Side chain replacements in a nanobody against a Chloroflexota phage protein

Our target was a phage protein from Chloroflexota, or possibly one domain of it: MSDQLDETLKEKYKDISFDRFVKQWQYDAVSSAGVVHSSITMLVNMIENEEDIDLEEIKTILEIALQSNENTIKKIRFAAKFIEDQTLAKDS

The binder began as this nanobody, numbered sequentially rather than by an antibody scheme: QVQLQESGGGLVQAGGSLRLSCAASGNILLFMPKGWYRQAPGKEREFVAGITVAGRTDYADSVKGRFTISRDNAKNTVYLQMNSLKPEDTAVYYCAVSRRYRGILGGSVDYWGQGTQVTVSS

Modelled complex:
């Protein structure tokens, strides 16, 4: 399986310095992980309050959470490659 | 912090249209049901419209067919398109957010906006 990085992330972090990357990446990753956390919190709240639960509402929340989790994974993979490339540039 | 920022109010002639917006900040509000209430001078605050994260809607009978509520989950924003406005629609309009949709419908709201004035002249 190829180690292809997400094209949107490549464009977002194009020509960025290492220290700016660390700060910006941290905010970006925490944000998308935060959406996953908030979705789980909302689902727990729906169950705890014993309201009529509409499966379409649950599905919508889960779909948003799944997309944001995938985005978080992509950001982690991107950071690993960015750090690797930074180390190689330093040695040159 | 949690904030609700309303916009789009103003003065309009009867038969005209306005579009209200309420931008919510904070991930905790992203999934919550949202709605609009209104209060005319000397009257109790009344439900206007509500919407869930999946887009299910409810309207007060007095606005059905004239008002449309919508939401943009990516922007954490809810809208109220108000058409065929009447002088009776004159009120302060409040954005409302609740953990429970029944709270939107029944006035047990967790977060209120500051309100935006809508005035419909005859």
């Amino acid at each position: 399986m190829s180690d292809q990085l997400d094209e949107t992330l490549k464009e977002k972090y194009k020509d960025i310095s290492f220290d700016r990357f660390v700060k910006q990446w941290q905010y970006d990753a925490v944000s998308s992980a935060g959406v996953v956390h908030s979705s789980i919190t909302m689902l727990v709240n729906m169950i705890e309050n014993e309201e009529d639960i509409d499966l379409e509402e649950i599905k919508t929340i889960l779909e948003i959470a799944l997309q944001s989790n995938e985005n978080t994974i992509k950001k982690i993979r991107f950071a690993a490659k960015f750090i690797e490339d930074q180390t190689l540039a330093k040695d040159s | 912090q949690v904030q609700l920022q309303e916009s789009g109010g103003g003065l309009v002639q009867a038969g005209g249209s306005l579009r209200l917006s309420c931008a919510a900040s904070g991930n905790i509000l992203l999934f919550m049901p949202k709605g609009w209430y209104r209060q005319a001078p000397g009257k109790e605050r009344e439900f206007v419209a509500g919407i869930t994260v999946a887009g299910r809607t409810d309207y007060a009978d007095s606005v059905k067919g004239r008002f449309t509520i919508s939401r943009d989950n990516a922007k954490n924003t809810v809208y109220l398109q108000m058409n065929s406005l009447k002088p009776e629609d004159t009120a302060v309009y409040y954005c409302a957010v609740s953990r429970r949709y029944r709270g939107i419908l029944g006035g047990s709201v967790d977060y209120w906006g500051q309100g935006t004035q809508v005035t419909v002249s005859s």

All structures and effects on binding were computed predictions, not measurements.

Round one tried N27H in the binder's CDR1 loop, where the asparagine rested against target V35. This was a predicted affinity-enhancing change, and it became the baseline, the design to beat. Histidine touched target G34 and V35 and hydrogen-bonded to the G34 backbone and to S38. Its polar ring probably reached partners on this helix more readily than the smaller amide.

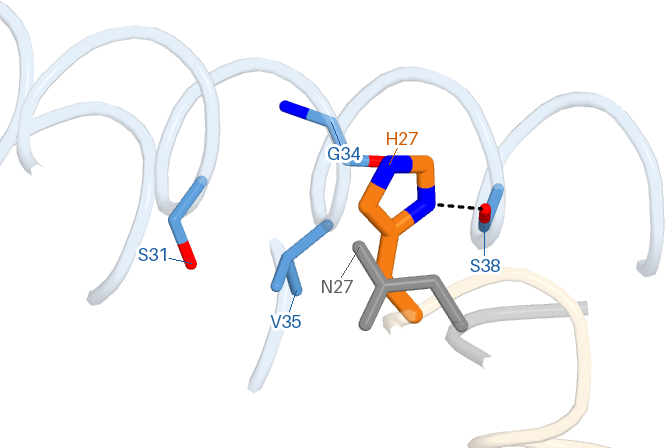
N27H beside target S31, G34, V35 and S38, with the old side chain gray, the new one orange and target residues blue. Throughout, dashed lines are the polar contacts of just the one model drawn; the text counts only contacts that most of the models share.

Round two moved to CDR2 with V53S, replacing a valine that sat against target T60 and I61. On its own, it appeared in the prediction to strongly disfavor binding, and was dropped. No reliable bound arrangement emerged. A small, polar serine presumably could not cover that largely nonpolar patch.

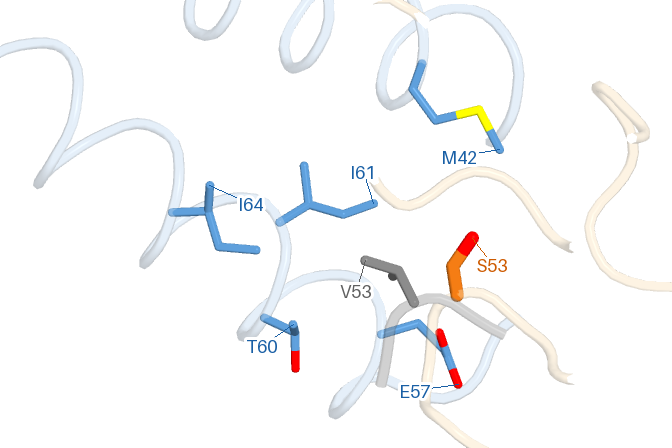
V53S laid onto the earlier design's pose, near target E57, T60 and I61.

Round three tried Y101D in CDR3. The tyrosine lay against target I53 and E57, and its backbone hydrogen-bonded to target E50. The expected effect on affinity was severely detrimental, so tyrosine stayed. The variant could not be placed with confidence, perhaps because it traded a broad ring for a negative charge among acidic neighbors.

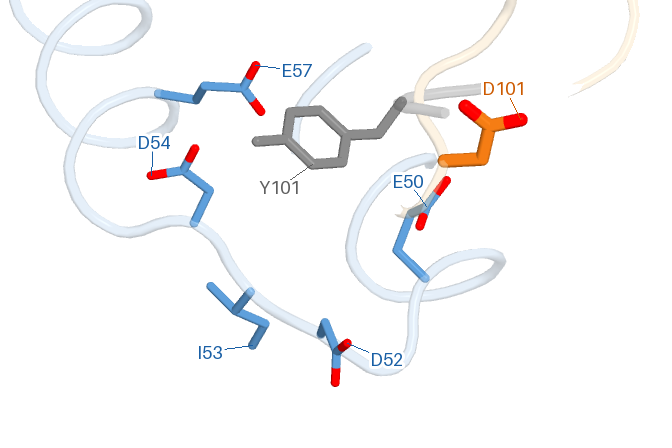
Y101D with target E50, I53 and E57.

Round four was F31Y in CDR1, where phenylalanine touched target V35, S38, S39, M42, I61 and I64. The baseline was predicted to remain by far the better binder. Tyrosine kept only V35 and I64, and contacts slipped elsewhere in CDR1 and CDR2. The site apparently had little tolerance for an added hydroxyl.

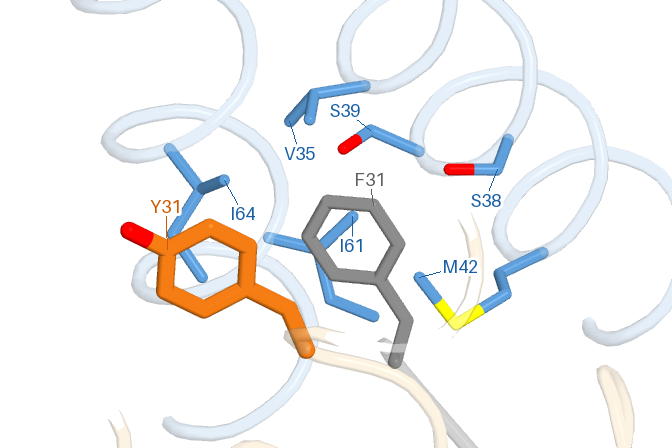
F31Y among target V35, S38, S39, M42, I61 and I64.

Round five brought R99W in CDR3, where the arginine made a backbone hydrogen bond to target N45. In the modelled complex this was an affinity-enhancing change, and it joined the baseline. Tryptophan lay against target M42 and N45, its broad ring probably supplying packing that arginine had not. Elsewhere, binder I28 gained a backbone hydrogen bond to target S38, while binder R56 lost its salt bridge to target D54.

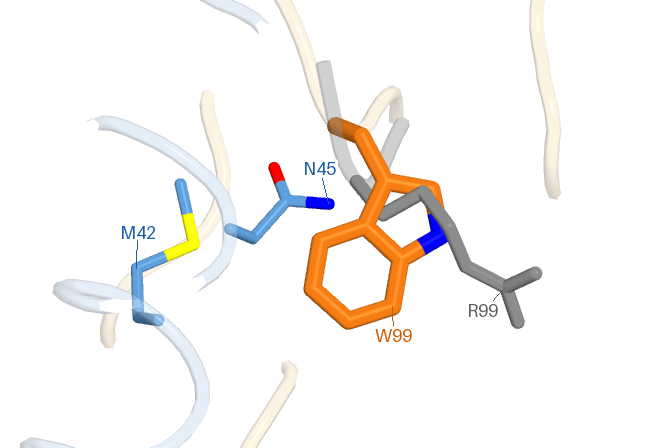
R99W beside target M42 and N45.

Round six tried W99I, exchanging the ring that now covered target M42 and N45. Taken alone, it was predicted to disfavor binding heavily, and tryptophan was retained. The binder found no dependable position, which suggested that hydrophobicity was not enough without the ring's reach and flat face.

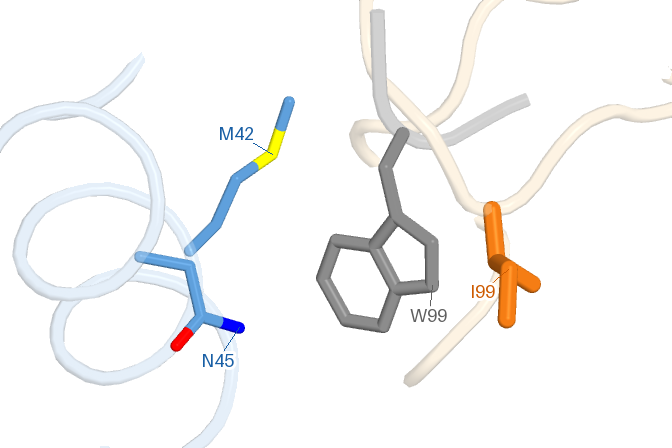
W99I beside target M42 and N45.

Round seven made the replacement T52S in CDR2. The threonine both touched and hydrogen-bonded to target E57. The computed effect on affinity was highly detrimental, and threonine stayed. The complex was too uncertain to read contacts from. Since serine retained a hydroxyl, the missing methyl may have provided packing or held that hydroxyl in position.

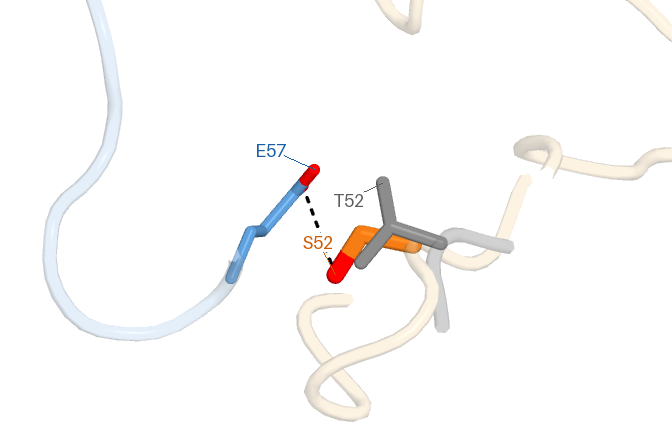
T52S next to target E57.

Round eight tested F31W, at the phenylalanine that bridged the target's V35 to M42 stretch and its I61 and I64. With this replacement, the baseline was expected to be much the better binder, and it stood. No convincing complex formed in the prediction; the double ring was plausibly too large for the space.

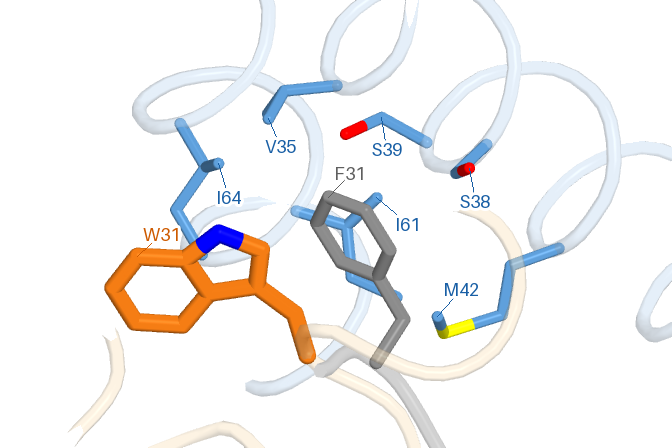
F31W among target V35, M42, I61 and I64.

Round nine tried V53Y, at the valine resting on target T60 and I61. This was modelled as a sharply affinity-reducing change and was discarded. The binder's placement became uncertain. With serine also disfavored, the position seemed to need a compact, nonpolar side chain.

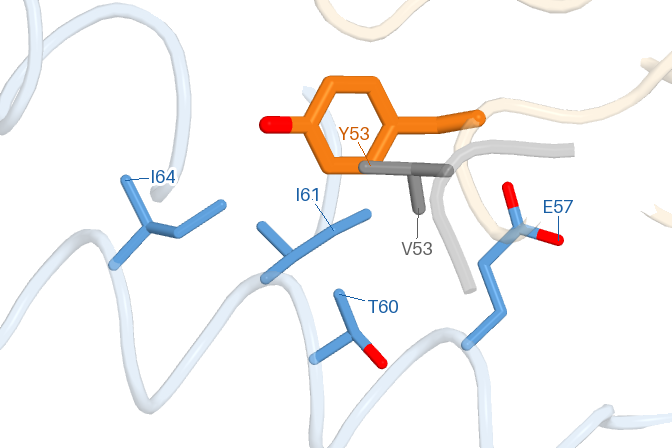
V53Y with target E57, T60, I61 and I64.

Round ten introduced A54K in CDR2. The alanine sat against target E56 and E57, with a backbone hydrogen bond to E57. By itself, lysine appeared to weigh heavily against predicted binding, so alanine remained. There was no trustworthy bound geometry. Although the charge complemented the glutamates, a long side chain may have prevented the backbone's close approach.

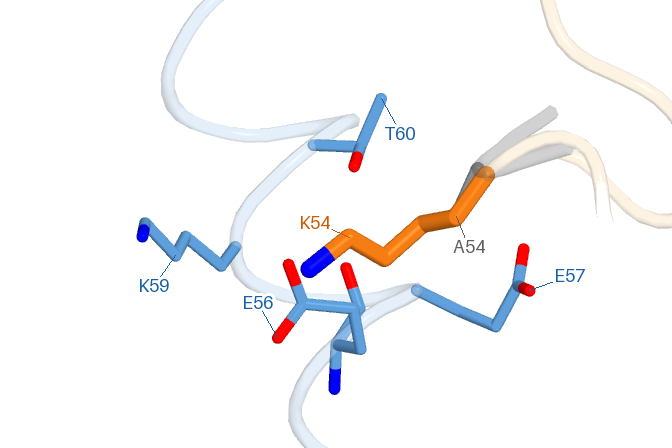
A54K laid onto the earlier design's pose, near target E56, E57, K59 and T60.

Round eleven was F31N, replacing the ring nestled among target V35, S38, S39, M42, I61 and I64. The predicted effect on affinity was very harmful, and the baseline held. Asparagine reached only I64, and binder I28 lost touch with target T41 and M42. New contacts elsewhere, including binder M32 on target M42, apparently could not make up for the missing nonpolar ring.

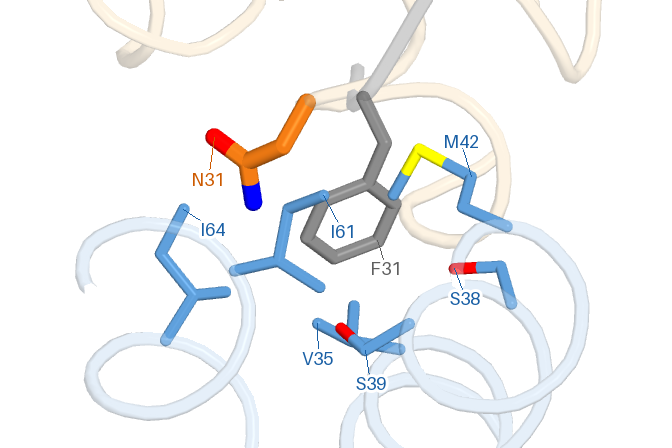
F31N among target V35, S38, M42, I61 and I64.

Round twelve tried H27L. In this baseline, histidine touched target S31, G34 and V35, hydrogen-bonding to S31 and the V35 backbone. The baseline was predicted to stay the better binder and was kept. Leucine touched G34 and made a backbone hydrogen bond to target S38, while binder I28 lost its own bond to S38. The likely cost was a side chain unable to form hydrogen bonds.

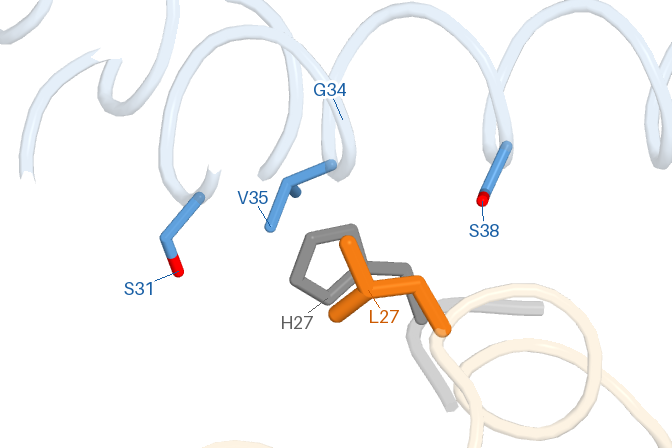
H27L beside target S31, G34, V35 and S38.

Round thirteen paired A54E with R100K in CDR3. The alanine lay against target E56 and E57, while the arginine only grazed target N49 and E50. Together they made a strongly affinity-reducing change in the prediction, and neither was kept. The binding arrangement was unresolved. Glutamate beside two target glutamates was a plausible culprit, but the two effects could not be separated.

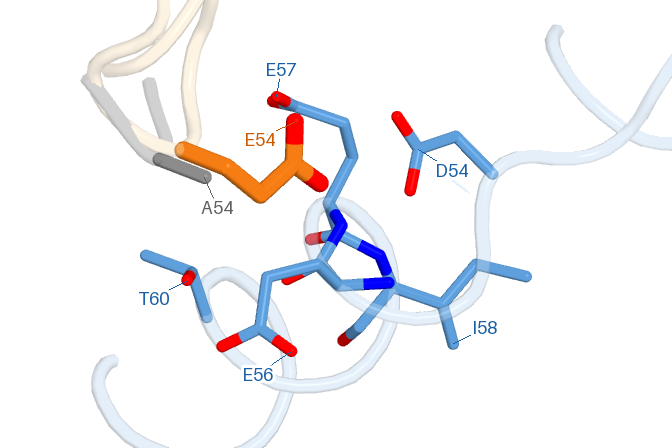
A54E laid onto the earlier design's pose, near target D54, E56 and E57.

Round fourteen combined L29S and L30I in CDR1. Binder L29 had no consistent contact with the target, and L30 just brushed target V35 and I64. As a pair, they appeared to favor binding in the model, and both entered the baseline. I30 settled against V35, S29 still lacked a lasting contact, and the binder's framework residue N73 met target I64. The loop may have fitted better, though neither replacement could be credited alone.

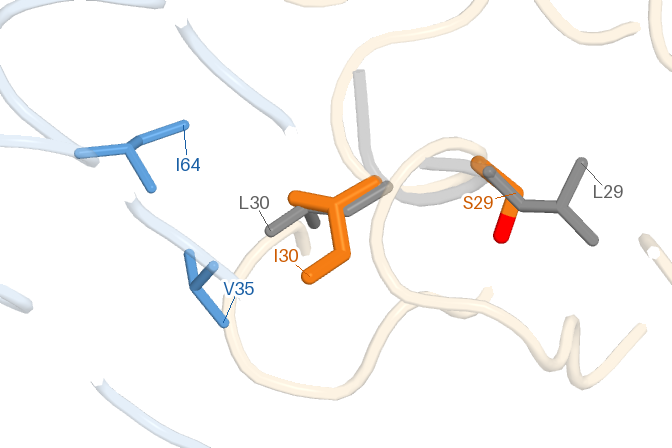
L29S and L30I with target V35 and I64.

Round fifteen tested A54I, at the alanine tucked against target E56 and E57. The expected effect on affinity was strongly detrimental, so it was set aside. No well-defined complex emerged. Positive, negative and nonpolar replacements had now all appeared in poor variants, pointing to size as the likely shared problem.

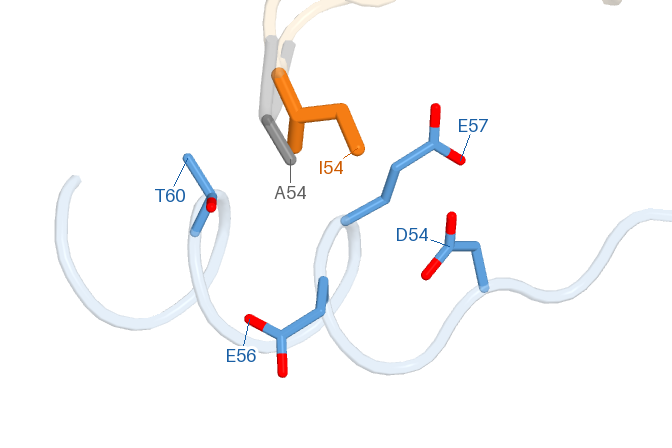
A54I with target D54, E56, E57 and T60.

Round sixteen tried R100L. By now, the arginine touched target N49 and hydrogen-bonded to it. The baseline was computed to be far the better binder, and arginine stayed. Leucine touched target N49 and E50 without the hydrogen bond, and binder H27 lost its hold on target S31 and G34. Losing a polar anchor may have shifted the whole binder.

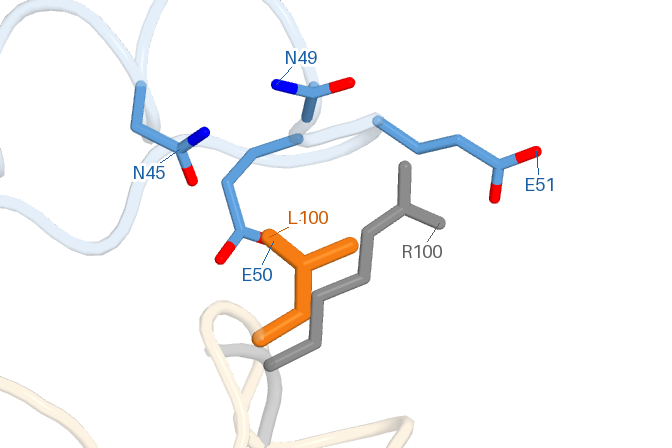
R100L near target N45, N49, E50 and E51.

Round seventeen repeated F31Y on the updated baseline, where phenylalanine still touched target V35, S38, S39, M42, I61 and I64. It was again predicted to reduce affinity greatly and was rejected. Tyrosine once more kept only V35 and I64, and added CDR2 contacts did not compensate. The mismatch therefore seemed to belong to the site itself.

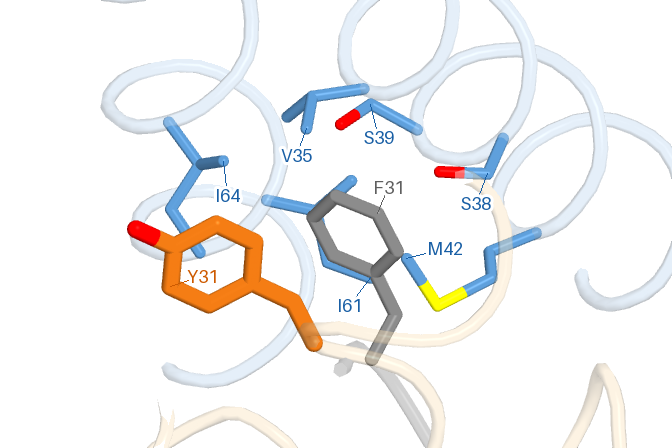
F31Y surrounded by target V35, S38, S39, M42, I61 and I64.

Round eighteen tried R100T, at the arginine hydrogen-bonded to target N49. Taken on its own, it was predicted to disfavor binding and was not adopted. Threonine touched target E50 instead, and binder H27 again parted from target S31 and G34. Though polar, threonine was probably too short to reach N49.

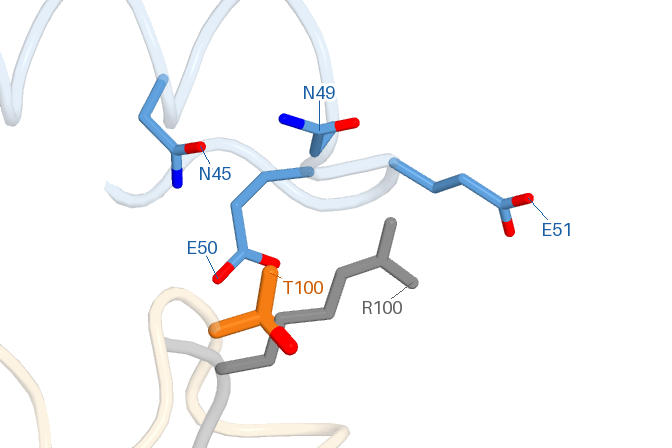
R100T near target N45, N49, E50 and E51.

The best design carried N27H, L29S, L30I and R99W. It was predicted to bind far better than the start, with moderate confidence in its modelled interface. Its sequence was: QVQLQESGGGLVQAGGSLRLSCAASGHISIFMPKGWYRQAPGKEREFVAGITVAGRTDYADSVKGRFTISRDNAKNTVYLQMNSLKPEDTAVYYCAVSWRYRGILGGSVDYWGQGTQVTVSS

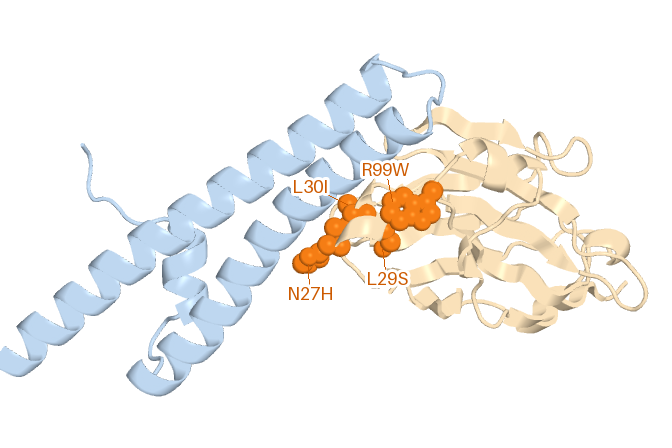
The final complex, with the target pale blue, the binder pale orange and side chains that differ from the start as orange spheres.

So what did this target want from a binder? The predictions favored phenylalanine at binder position 31, spanning target V35, M42, I61 and I64, and tryptophan at 99 over target M42 and N45. Around those rings they favored hydrogen bonding, from histidine at 27 to target S31 and from a long arginine at 100 to target N49. Serine at 29 and isoleucine at 30 were supported only as a pair. In CDR2 they preferred a close fit of compact residues: threonine at 52 on target E57, valine at 53 on target T60 and I61, and alanine at 54 against target E56 and E57.

The predictions argued against extra bulk or polarity at binder positions 31 and 53, larger side chains at 54, aspartate at 101 beside the target's acidic residues, and shorter side chains at 52, 99 or 100. Even one added hydroxyl or one missing methyl could carry a large cost in predicted binding.